The target surface covered by this binder was largely nonpolar: a helical segment near the amino terminus, the neighboring strands, and a loop bearing leucine, isoleucine, proline and threonine. It belonged to a DUF3168 domain-containing protein from a Caulobacteraceae bacterium.

Target sequence: MSLPEAPEAFLFQRLTSQTAVSSLVGQRVFPLIAPTGTPLPLVVFQRTNVDRPRSLTGNVGNPVVTLQLTTYGTSYTSVKQIARAVRLAVDNWTGTTANVTIQRTTITGESDGVEMPQDDQMLPYYTVEQTYDFRINEAT

The starting design, a helical minibinder of 85 residues: SYMENLRLYKKYMDAIYQYDKKGDAEGIMKALREFHEKMKDKSPEILFDMMWYVFQIAMAAKKEGTKESLEMSDALTKLLKELSQ

Co-folded model of the target and the binder:
């Protein structure tokens, strides 16, 4: 799977083009770790699993890619607002974008958190962790 | 180890982020080439994440659509293609 054919391409384009999300986080959507000095709120994402099911006729090129999204914010209310906007933009979506065809996106988990920085001069920050399965068509 | 690879990822991501804020395409490309060389035999997954970040920069530059931004997008896209072979 090349970079343009990854479900990460859909995710980045969707979050940064849907005004309900981009008005809250701008372009601050990053893989794995956010850069030092990036202001909150922001979103990071990570691929956590790929499942390649077999059919009765063999491999059909319909993997399920699992992405975990974590929204970071400075208040509980704001981070929940952003997470809701992300879910509405991403969940239960079907279509083709950036040379990737997504059969269905499905949110499979959501949990809230608070992070207590080791430096006691820093304020805590809030998180919402959302897990999405992307069922895709992949060229074989 | 995985933690050592993450520390290297963070270092290069921070550098690329600052280069992007300045519009310094040459800095981004140099940093990505260095990271690719250091990571290609250690963690393809972490290398993929950095290449993805640079691809996001290229997509944003293409969307901006100015002459300078399109030149940056083209240069970054060509480098990503070269490193993906």
């Amino acid at each position: 799977m090349s970079l343009p054919e990854a479900p990460e391409a859909f995710l980045f384009q969707r979050l940064t083009s849907q005004t309900a999300v981009s008005s809250l986080v701008g372009q601050r959507v990053f893989p794995l770790i956010a850069p030092t000095g990036t202001p909150l709120p922001l979103v990071v994402f990570q691929r956590t699993n790929v499942d390649r099911p077999r059919s009765l006729t063999g491999n059909v090129g319909n993997p399920v890619v699992t992405l975990q999204l974590t929204t970071y914010g400075t208040s509980y209310t704001s981070v929940k607002q952003i997470a809701r906007a992300v879910r509405l933009a991403v969940d239960n979506w079907t279509g083709t974008t950036a040379n990737v065809t997504i059969q269905r996106t499905t949110i499979t988990g959501e949990s809230d958190g608070v992070e207590m920085p080791q430096d006691d001069q820093m304020l805590p920050y809030y998180t919402v962790e959302q897990t999405y399965d992307f069922r895709i068509n992949e060229a074989t | 180890s995985y933690m050592e690879n993450l520390r290297l990822y963070k270092k290069y991501m921070d550098a690329i982020y600052q280069y992007d804020k300045k519009g310094d395409a040459e800095g981004i490309m140099k940093a990505l080439r260095e990271f690719h060389e250091k990571m290609k035999d250690k963690s393809p997954e972490i290398l993929f994440d950095m290449m993805w970040y640079v691809f996001q920069i290229a997509m944003a530059a293409k969307k901006e659509g100015t002459k300078e931004s399109l030149e940056m997008s083209d240069a970054l896209t060509k480098l990503l293609k070269e490193l993906s072979q």

All complexes described here were computer models, and all binding outcomes were predictions drawn from them.

The binder's first helix followed the target loop from Leu32 to Thr36. Its third helix lay across target Leu3, Phe12, Phe30, Pro31 and Phe45, and its fourth also reached Leu3. Each trial applied edits to the running best binder, initially the starting design, and was judged against it.

In trial 1, Tyr9→Phe/Phe55→Thr ranked far lower than the start. Without its hydroxyl, binder residue 9 lost a hydrogen bond to the backbone of target Pro31, and it kept Leu32 but left Ile33. In the third helix, the small threonine touched target Met1 in place of Leu3 and Pro4. Either loss could have accounted for the decline.

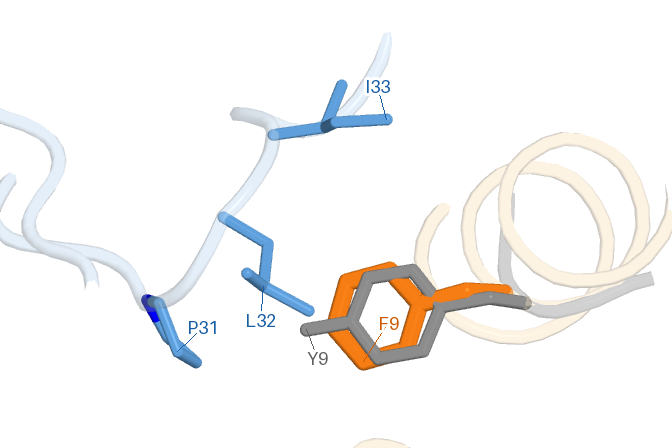
Tyr9→Phe beside target Pro31, Leu32 and Ile33, with the old side chain in gray, the new one in orange and the target residues in blue. Throughout, dashed lines are the polar contacts of just the one model drawn; only those that persist from model to model count as bonds in the text.

Trial 2, Leu6→Ile/Asp14→Glu, scored far below the running best. In the first helix, Leu6 had rested on target Leu32, while Asp14 had hydrogen-bonded to both the backbone and side chain of target Thr36. The variant could not be placed reliably, so its contacts were unknown. Although both edits were conservative, altered branching or a longer reach may have spoiled a close fit.

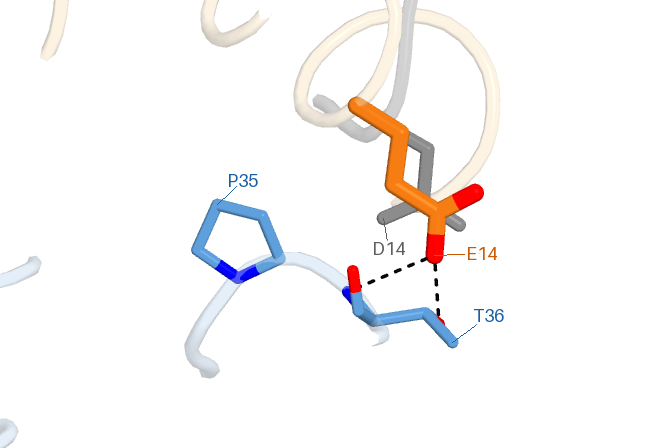
Asp14→Glu near target Pro35 and Thr36.

Leu6→Arg/Lys10→Tyr, in trial 3, was far inferior by the score. Binder Lys10 had lain against target Ile33 and hydrogen-bonded to Thr36 and the Ala34 backbone. No dependable complex emerged. A rigid ring was plausibly a poor substitute for the flexible lysine, and a charged arginine a poor partner for target Leu32.

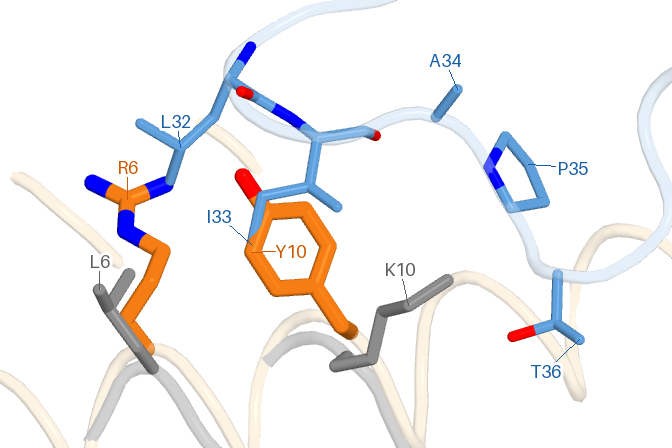
Leu6→Arg/Lys10→Tyr, laid onto the earlier design's pose along target Leu32 to Thr36.

Trial 4 introduced Leu6→Pro/Leu80→Tyr and ranked lower. In the fourth helix, Tyr80 kept the contact with target Leu3 and added Pro4, while binder Lys63 gained a hydrogen bond to the target Thr16 backbone. However, binder residues 6 and 49 both left target Leu32. Proline, which lacks a backbone amide hydrogen, may also have disturbed the first helix.

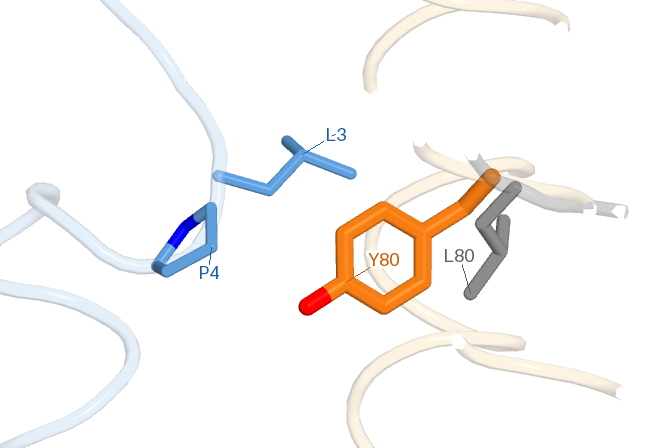
Leu80→Tyr next to target Leu3 and Pro4.

With Leu6→Val/Tyr53→Met, trial 5 scored far below the start. The ring of Tyr53, in the binder's third helix, had covered target Phe30 and Pro31. The new binding position was uncertain, but methionine offered no flat face for those rings, and valine may have been too short to reach target Leu32.

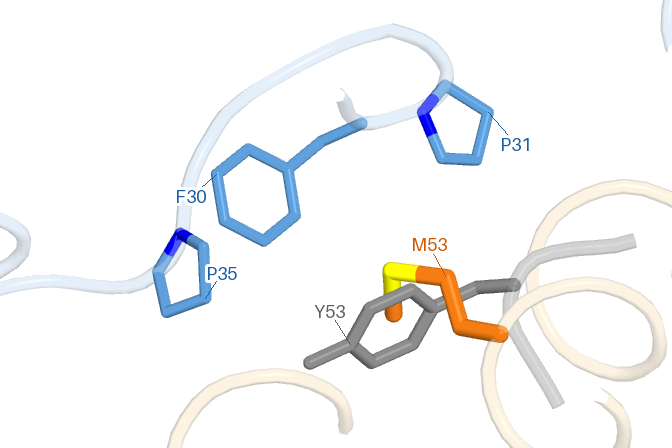
Tyr53→Met with target Phe30, Pro31 and Pro35.

The pair Lys10→Glu/Gln56→Tyr was inferior by the score in trial 6. Binder Glu10 still hydrogen-bonded to target Thr36, but lost Ile33 and the bond to the Ala34 backbone. Binder Tyr56 retained target Phe12 and Phe45, added Pro31, and bonded to the backbone of Glu8 instead of Val29. The cost may have lain at the loop, since a carboxylate cannot replace lysine as a hydrogen bond donor.

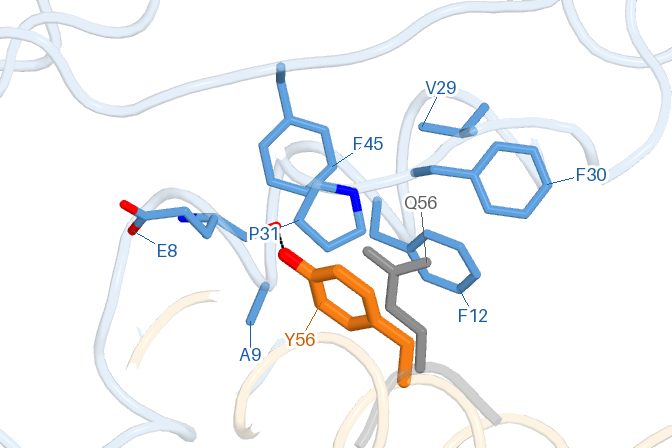
Gln56→Tyr among target Glu8, Phe12, Val29, Pro31 and Phe45.

In trial 7, Tyr2→Asn/Asp49→Leu ranked lower. Binder Tyr2 had only grazed target Gln46, and asparagine made no lasting contact. Leu49 met target Leu32, as the aspartate had. Elsewhere, binder Met13 lost target Ile33, and binder Trp52 exchanged target Glu8 and Ala9 for Phe12. The contacts at the edited sites did little to explain the result.

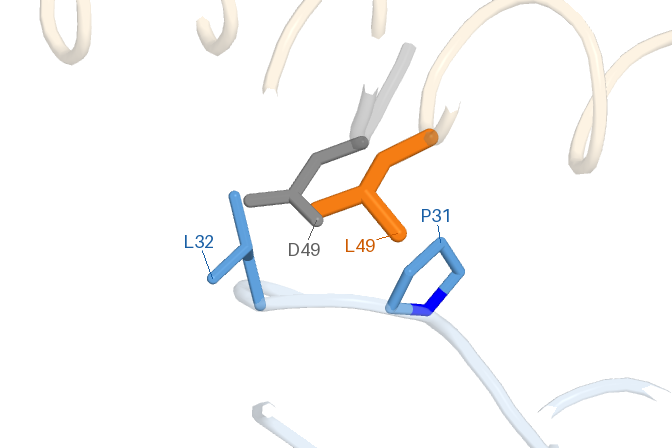
Asp49→Leu beside target Pro31 and Leu32.

Lys10→Phe/Tyr17→Thr scored far below the running best in trial 8. Tyr17, farther along the binder's first helix, had leaned on target Pro35, a common pairing of an aromatic ring with proline. Modeling gave no trustworthy arrangement, but the edits removed both that ring and the lysine amine, probably loosening the hold on the loop.

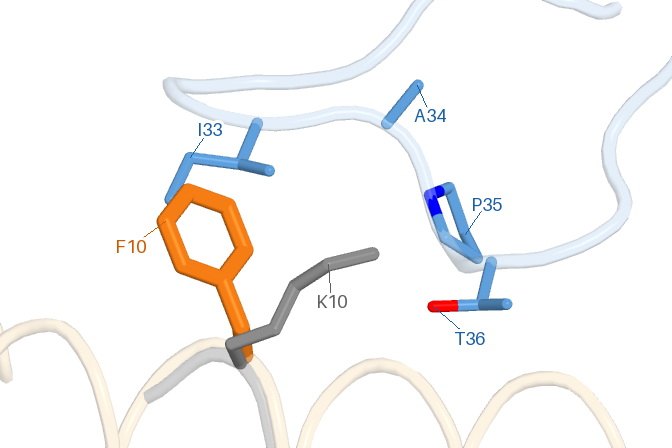
Lys10→Phe, superimposed on the earlier design's pose near target Ile33 to Thr36.

Trial 9, Met13→Thr/Asp14→His, was inferior by the score. Binder Met13 had touched target Phe30, Ile33 and Pro35, whereas threonine merely brushed Pro35. His14 kept the bond to the target Thr36 backbone but not to its side chain, and binder Lys10 lost its hydrogen bonds to the loop. This thinner polar network offered a likely explanation.

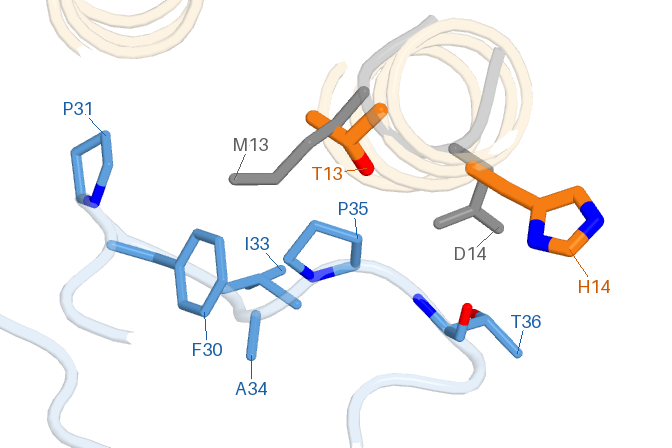
Met13→Thr/Asp14→His facing target Phe30, Ile33, Pro35 and Thr36.

Next, Met13→Trp/Tyr17→Phe ranked far lower in trial 10. Both original side chains had met target Pro35, and the variant found no well-defined position. The bulky tryptophan may have crowded the loop, although its effect could not be separated from the loss of the tyrosine hydroxyl.

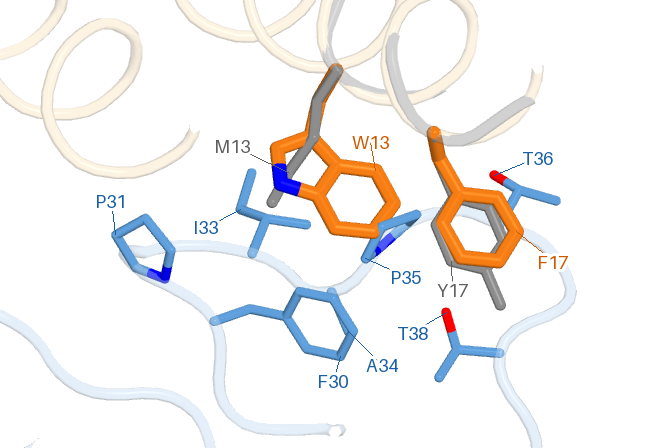
Met13→Trp/Tyr17→Phe, laid onto the earlier design's pose beside target Phe30, Ile33, Pro35 and Thr38.

Trial 11 combined Leu6→Arg/Tyr53→Leu and scored far below the start. The original binder residues had together covered target Phe30, Pro31 and Leu32, but their replacements could not be located with confidence. Adding a charge and removing an aromatic ring presumably suited this nonpolar stretch poorly.

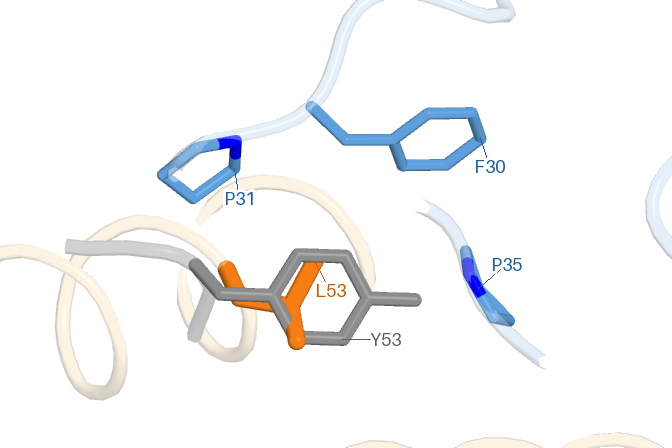
Tyr53→Leu near target Phe30, Pro31 and Pro35.

By the score, Asp14→Gln/Tyr17→Ile was far inferior in trial 12. The model left the new interface unresolved. The longer, neutral glutamine may have missed the hydrogen bonds that aspartate made to target Thr36, and the branched isoleucine may have fitted target Pro35 less well than a ring.

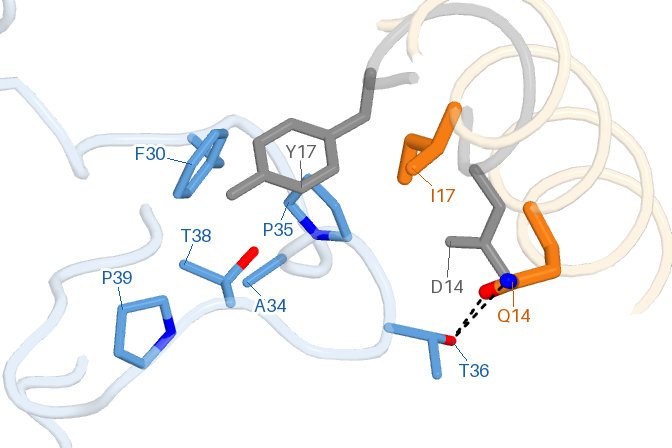
Asp14→Gln/Tyr17→Ile with target Pro35, Thr36 and Thr38.

In trial 13, Tyr2→Phe/Lys10→Leu ranked far lower, leaving the start as the running best. No reliable placement was obtained. Binder residue 2 had scarcely met the target, so the inability of leucine to hydrogen-bond with target Ala34 and Thr36 seemed the likelier cause, though it was not tested alone.

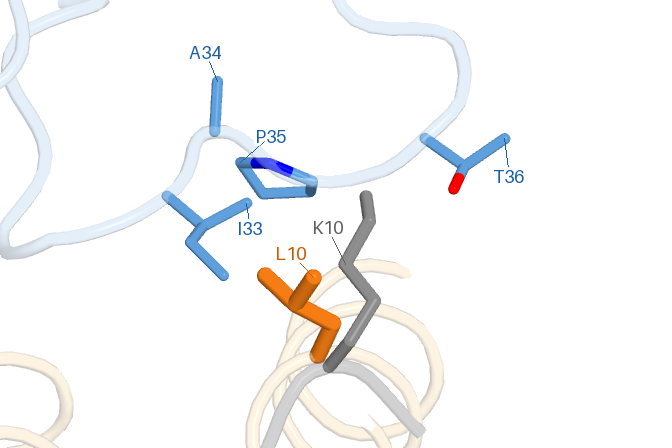
Lys10→Leu, overlaid on the earlier design's pose next to target Ile33 to Thr36.

Trial 14, Met13→Ala/Gln56→Tyr, scored far above the start and became the running best. Binder Ala13 gave up the methionine's packing and only skimmed target Pro35. Tyr56 moved the backbone hydrogen bond from target Val29 to Glu8 and lay against Phe12, Val29, Pro31 and Phe45. Binder Tyr53 now reached target Pro35 and binder Ile46 reached Leu32, although Lys10 lost its bond to target Ala34.

The small alanine may have let neighboring side chains settle onto the loop. Tyr56 had also appeared in the lower-ranked trial 6, so it did not guarantee a gain, and neither edit could be credited alone.

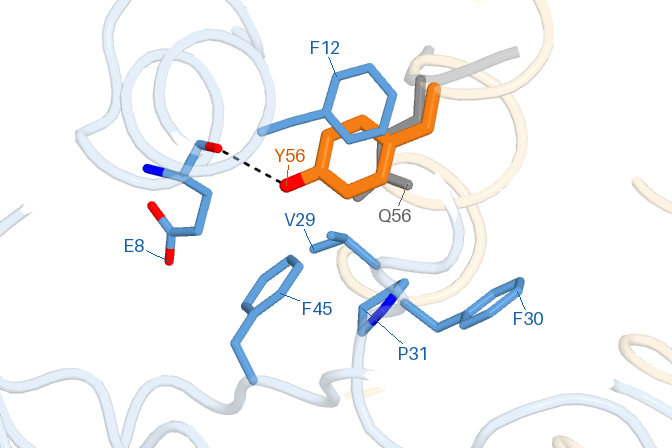
Gln56→Tyr surrounded by target Glu8, Phe12, Val29, Phe30, Pro31 and Phe45.

On this background, Asp49→Asn/Phe55→Leu ranked higher in trial 15, and both edits were carried forward. Binder residue 49 touched target Pro31 and Leu32 before and after, and residue 55 stayed on target Leu3. Binder Trp52 lost target Ala9. These contacts did not explain the gain, although a neutral amide might have been easier than a carboxylate to bury against nonpolar residues.

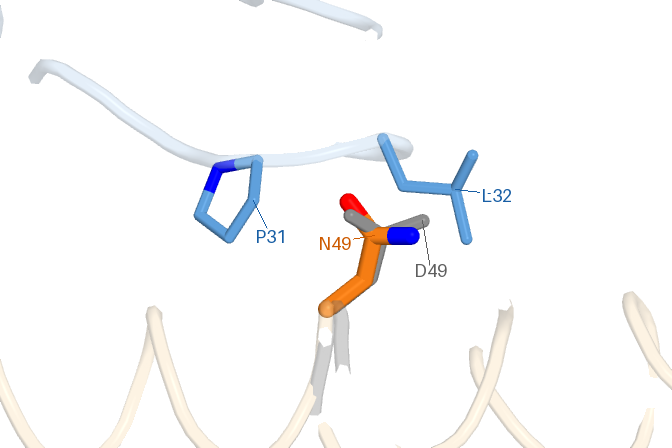
Asp49→Asn next to target Pro31 and Leu32.

Leu6→Ile/Asn49→Met, in trial 16, scored below the new running best. Binder Met49 preserved the contacts with target Pro31 and Leu32, but Ile6 touched only Leu32, where leucine had by now also reached Ile33. Binder Tyr9 lost target Ile33 too, and binder Lys63 lost a bond to the target Thr16 backbone. Poorer coverage of the loop may have contributed.

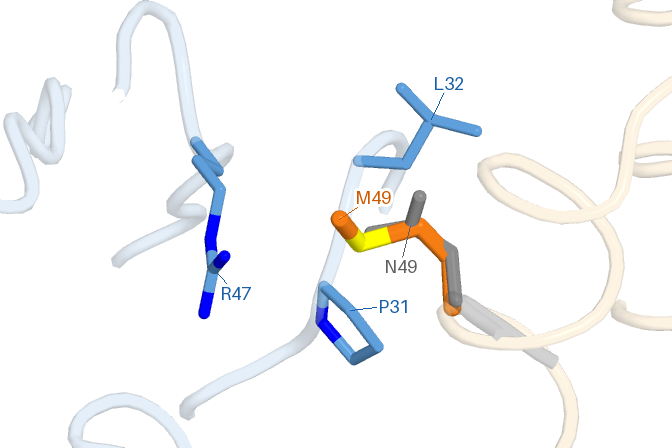
Asn49→Met with target Pro31, Leu32 and Arg47.

Trial 17 made the edits Asp14→Tyr/Tyr17→Thr and was far inferior by the score. Binder Asp14 had held target Thr36, while Tyr17 had covered target Pro35 and Thr38. The resulting complex was too uncertain to read, but a ring at position 14 apparently could not make up for removing the carboxylate and the ring one turn away.

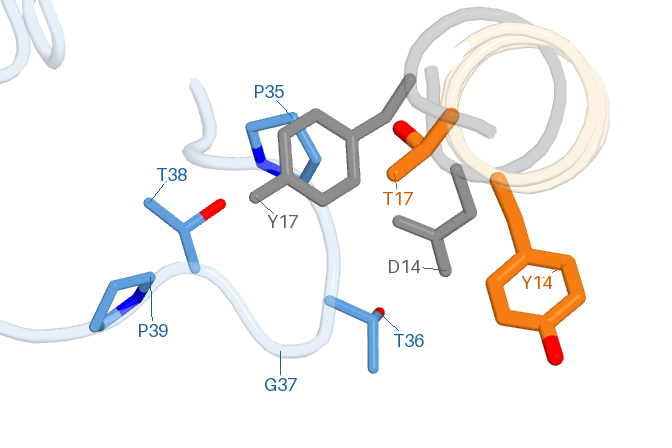
Asp14→Tyr/Tyr17→Thr along target Pro35 to Pro39.

In trial 18, Trp52→Ile/Tyr56→Gln was superior by the score, and both edits were kept. Binder Ile52 retained target Leu3, Glu8 and Pro31 and exchanged Ala6 for Phe45. The restored Gln56 gave up the tyrosine's packing except at target Phe12, and bonded again to the Val29 backbone in place of Glu8. Binder Phe48 gained target Leu3 and Glu8, whereas binder Tyr53 and Lys63 lost target Pro35 and Thr16, respectively. The smaller pair perhaps let the third helix seat more comfortably.

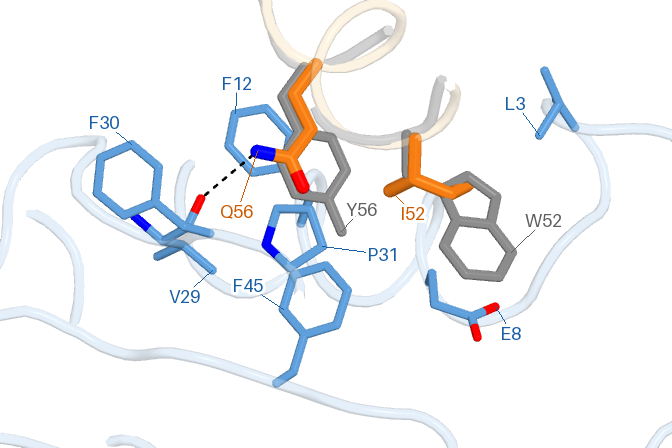
Trp52→Ile/Tyr56→Gln among target Leu3, Glu8, Phe12, Val29, Pro31 and Phe45.

This variant was the best overall. It differed from the start by Met13→Ala/Asp49→Asn/Trp52→Ile/Phe55→Leu, ranked far higher, and had a confidently predicted interface.

Final sequence: SYMENLRLYKKYADAIYQYDKKGDAEGIMKALREFHEKMKDKSPEILFNMMIYVLQIAMAAKKEGTKESLEMSDALTKLLKELSQ

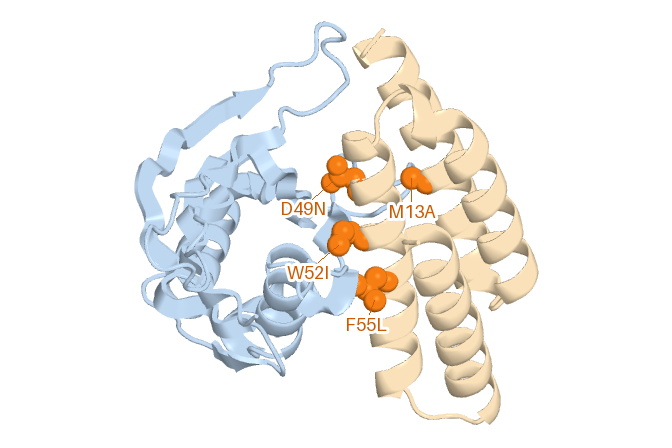
The whole final complex, with the target in pale blue, the binder in pale orange and the side chains that differ from the start as orange spheres.

Taken together, the predictions favored a first helix that matched the target loop in both shape and hydrogen bonding. Binder Leu6 and Tyr9 covered target Leu32 and Ile33, with the tyrosine also bonding to the Pro31 backbone. A flexible donor, Lys10, and a short acceptor, Asp14, held the target around Ala34 and Thr36, while the ring of binder Tyr17 met target Pro35. Every variant that altered one of these five binder residues ranked lower, even with conservative replacements, though always alongside a second edit. Binder position 13 held a small alanine in the highest-ranked designs.

On the adjoining nonpolar surface, the predictions favored aromatic binder residues at 48 and 53, medium-sized aliphatic ones at 52 and 55, and neutral asparagine at 49. Binder Met51 and Leu80 helped enclose target Leu3, and binder Met59 covered target Phe12 and Gln13. Binder position 56 accepted glutamine or tyrosine, each of which touched target Phe12 while bonding to the target backbone. The changes to avoid, as far as paired edits could show, were removing hydrogen bonds to the loop, replacing the tyrosines at 17 and 53, putting charge or proline at 6, adding bulk at 13, and placing a larger nonpolar side chain at 49.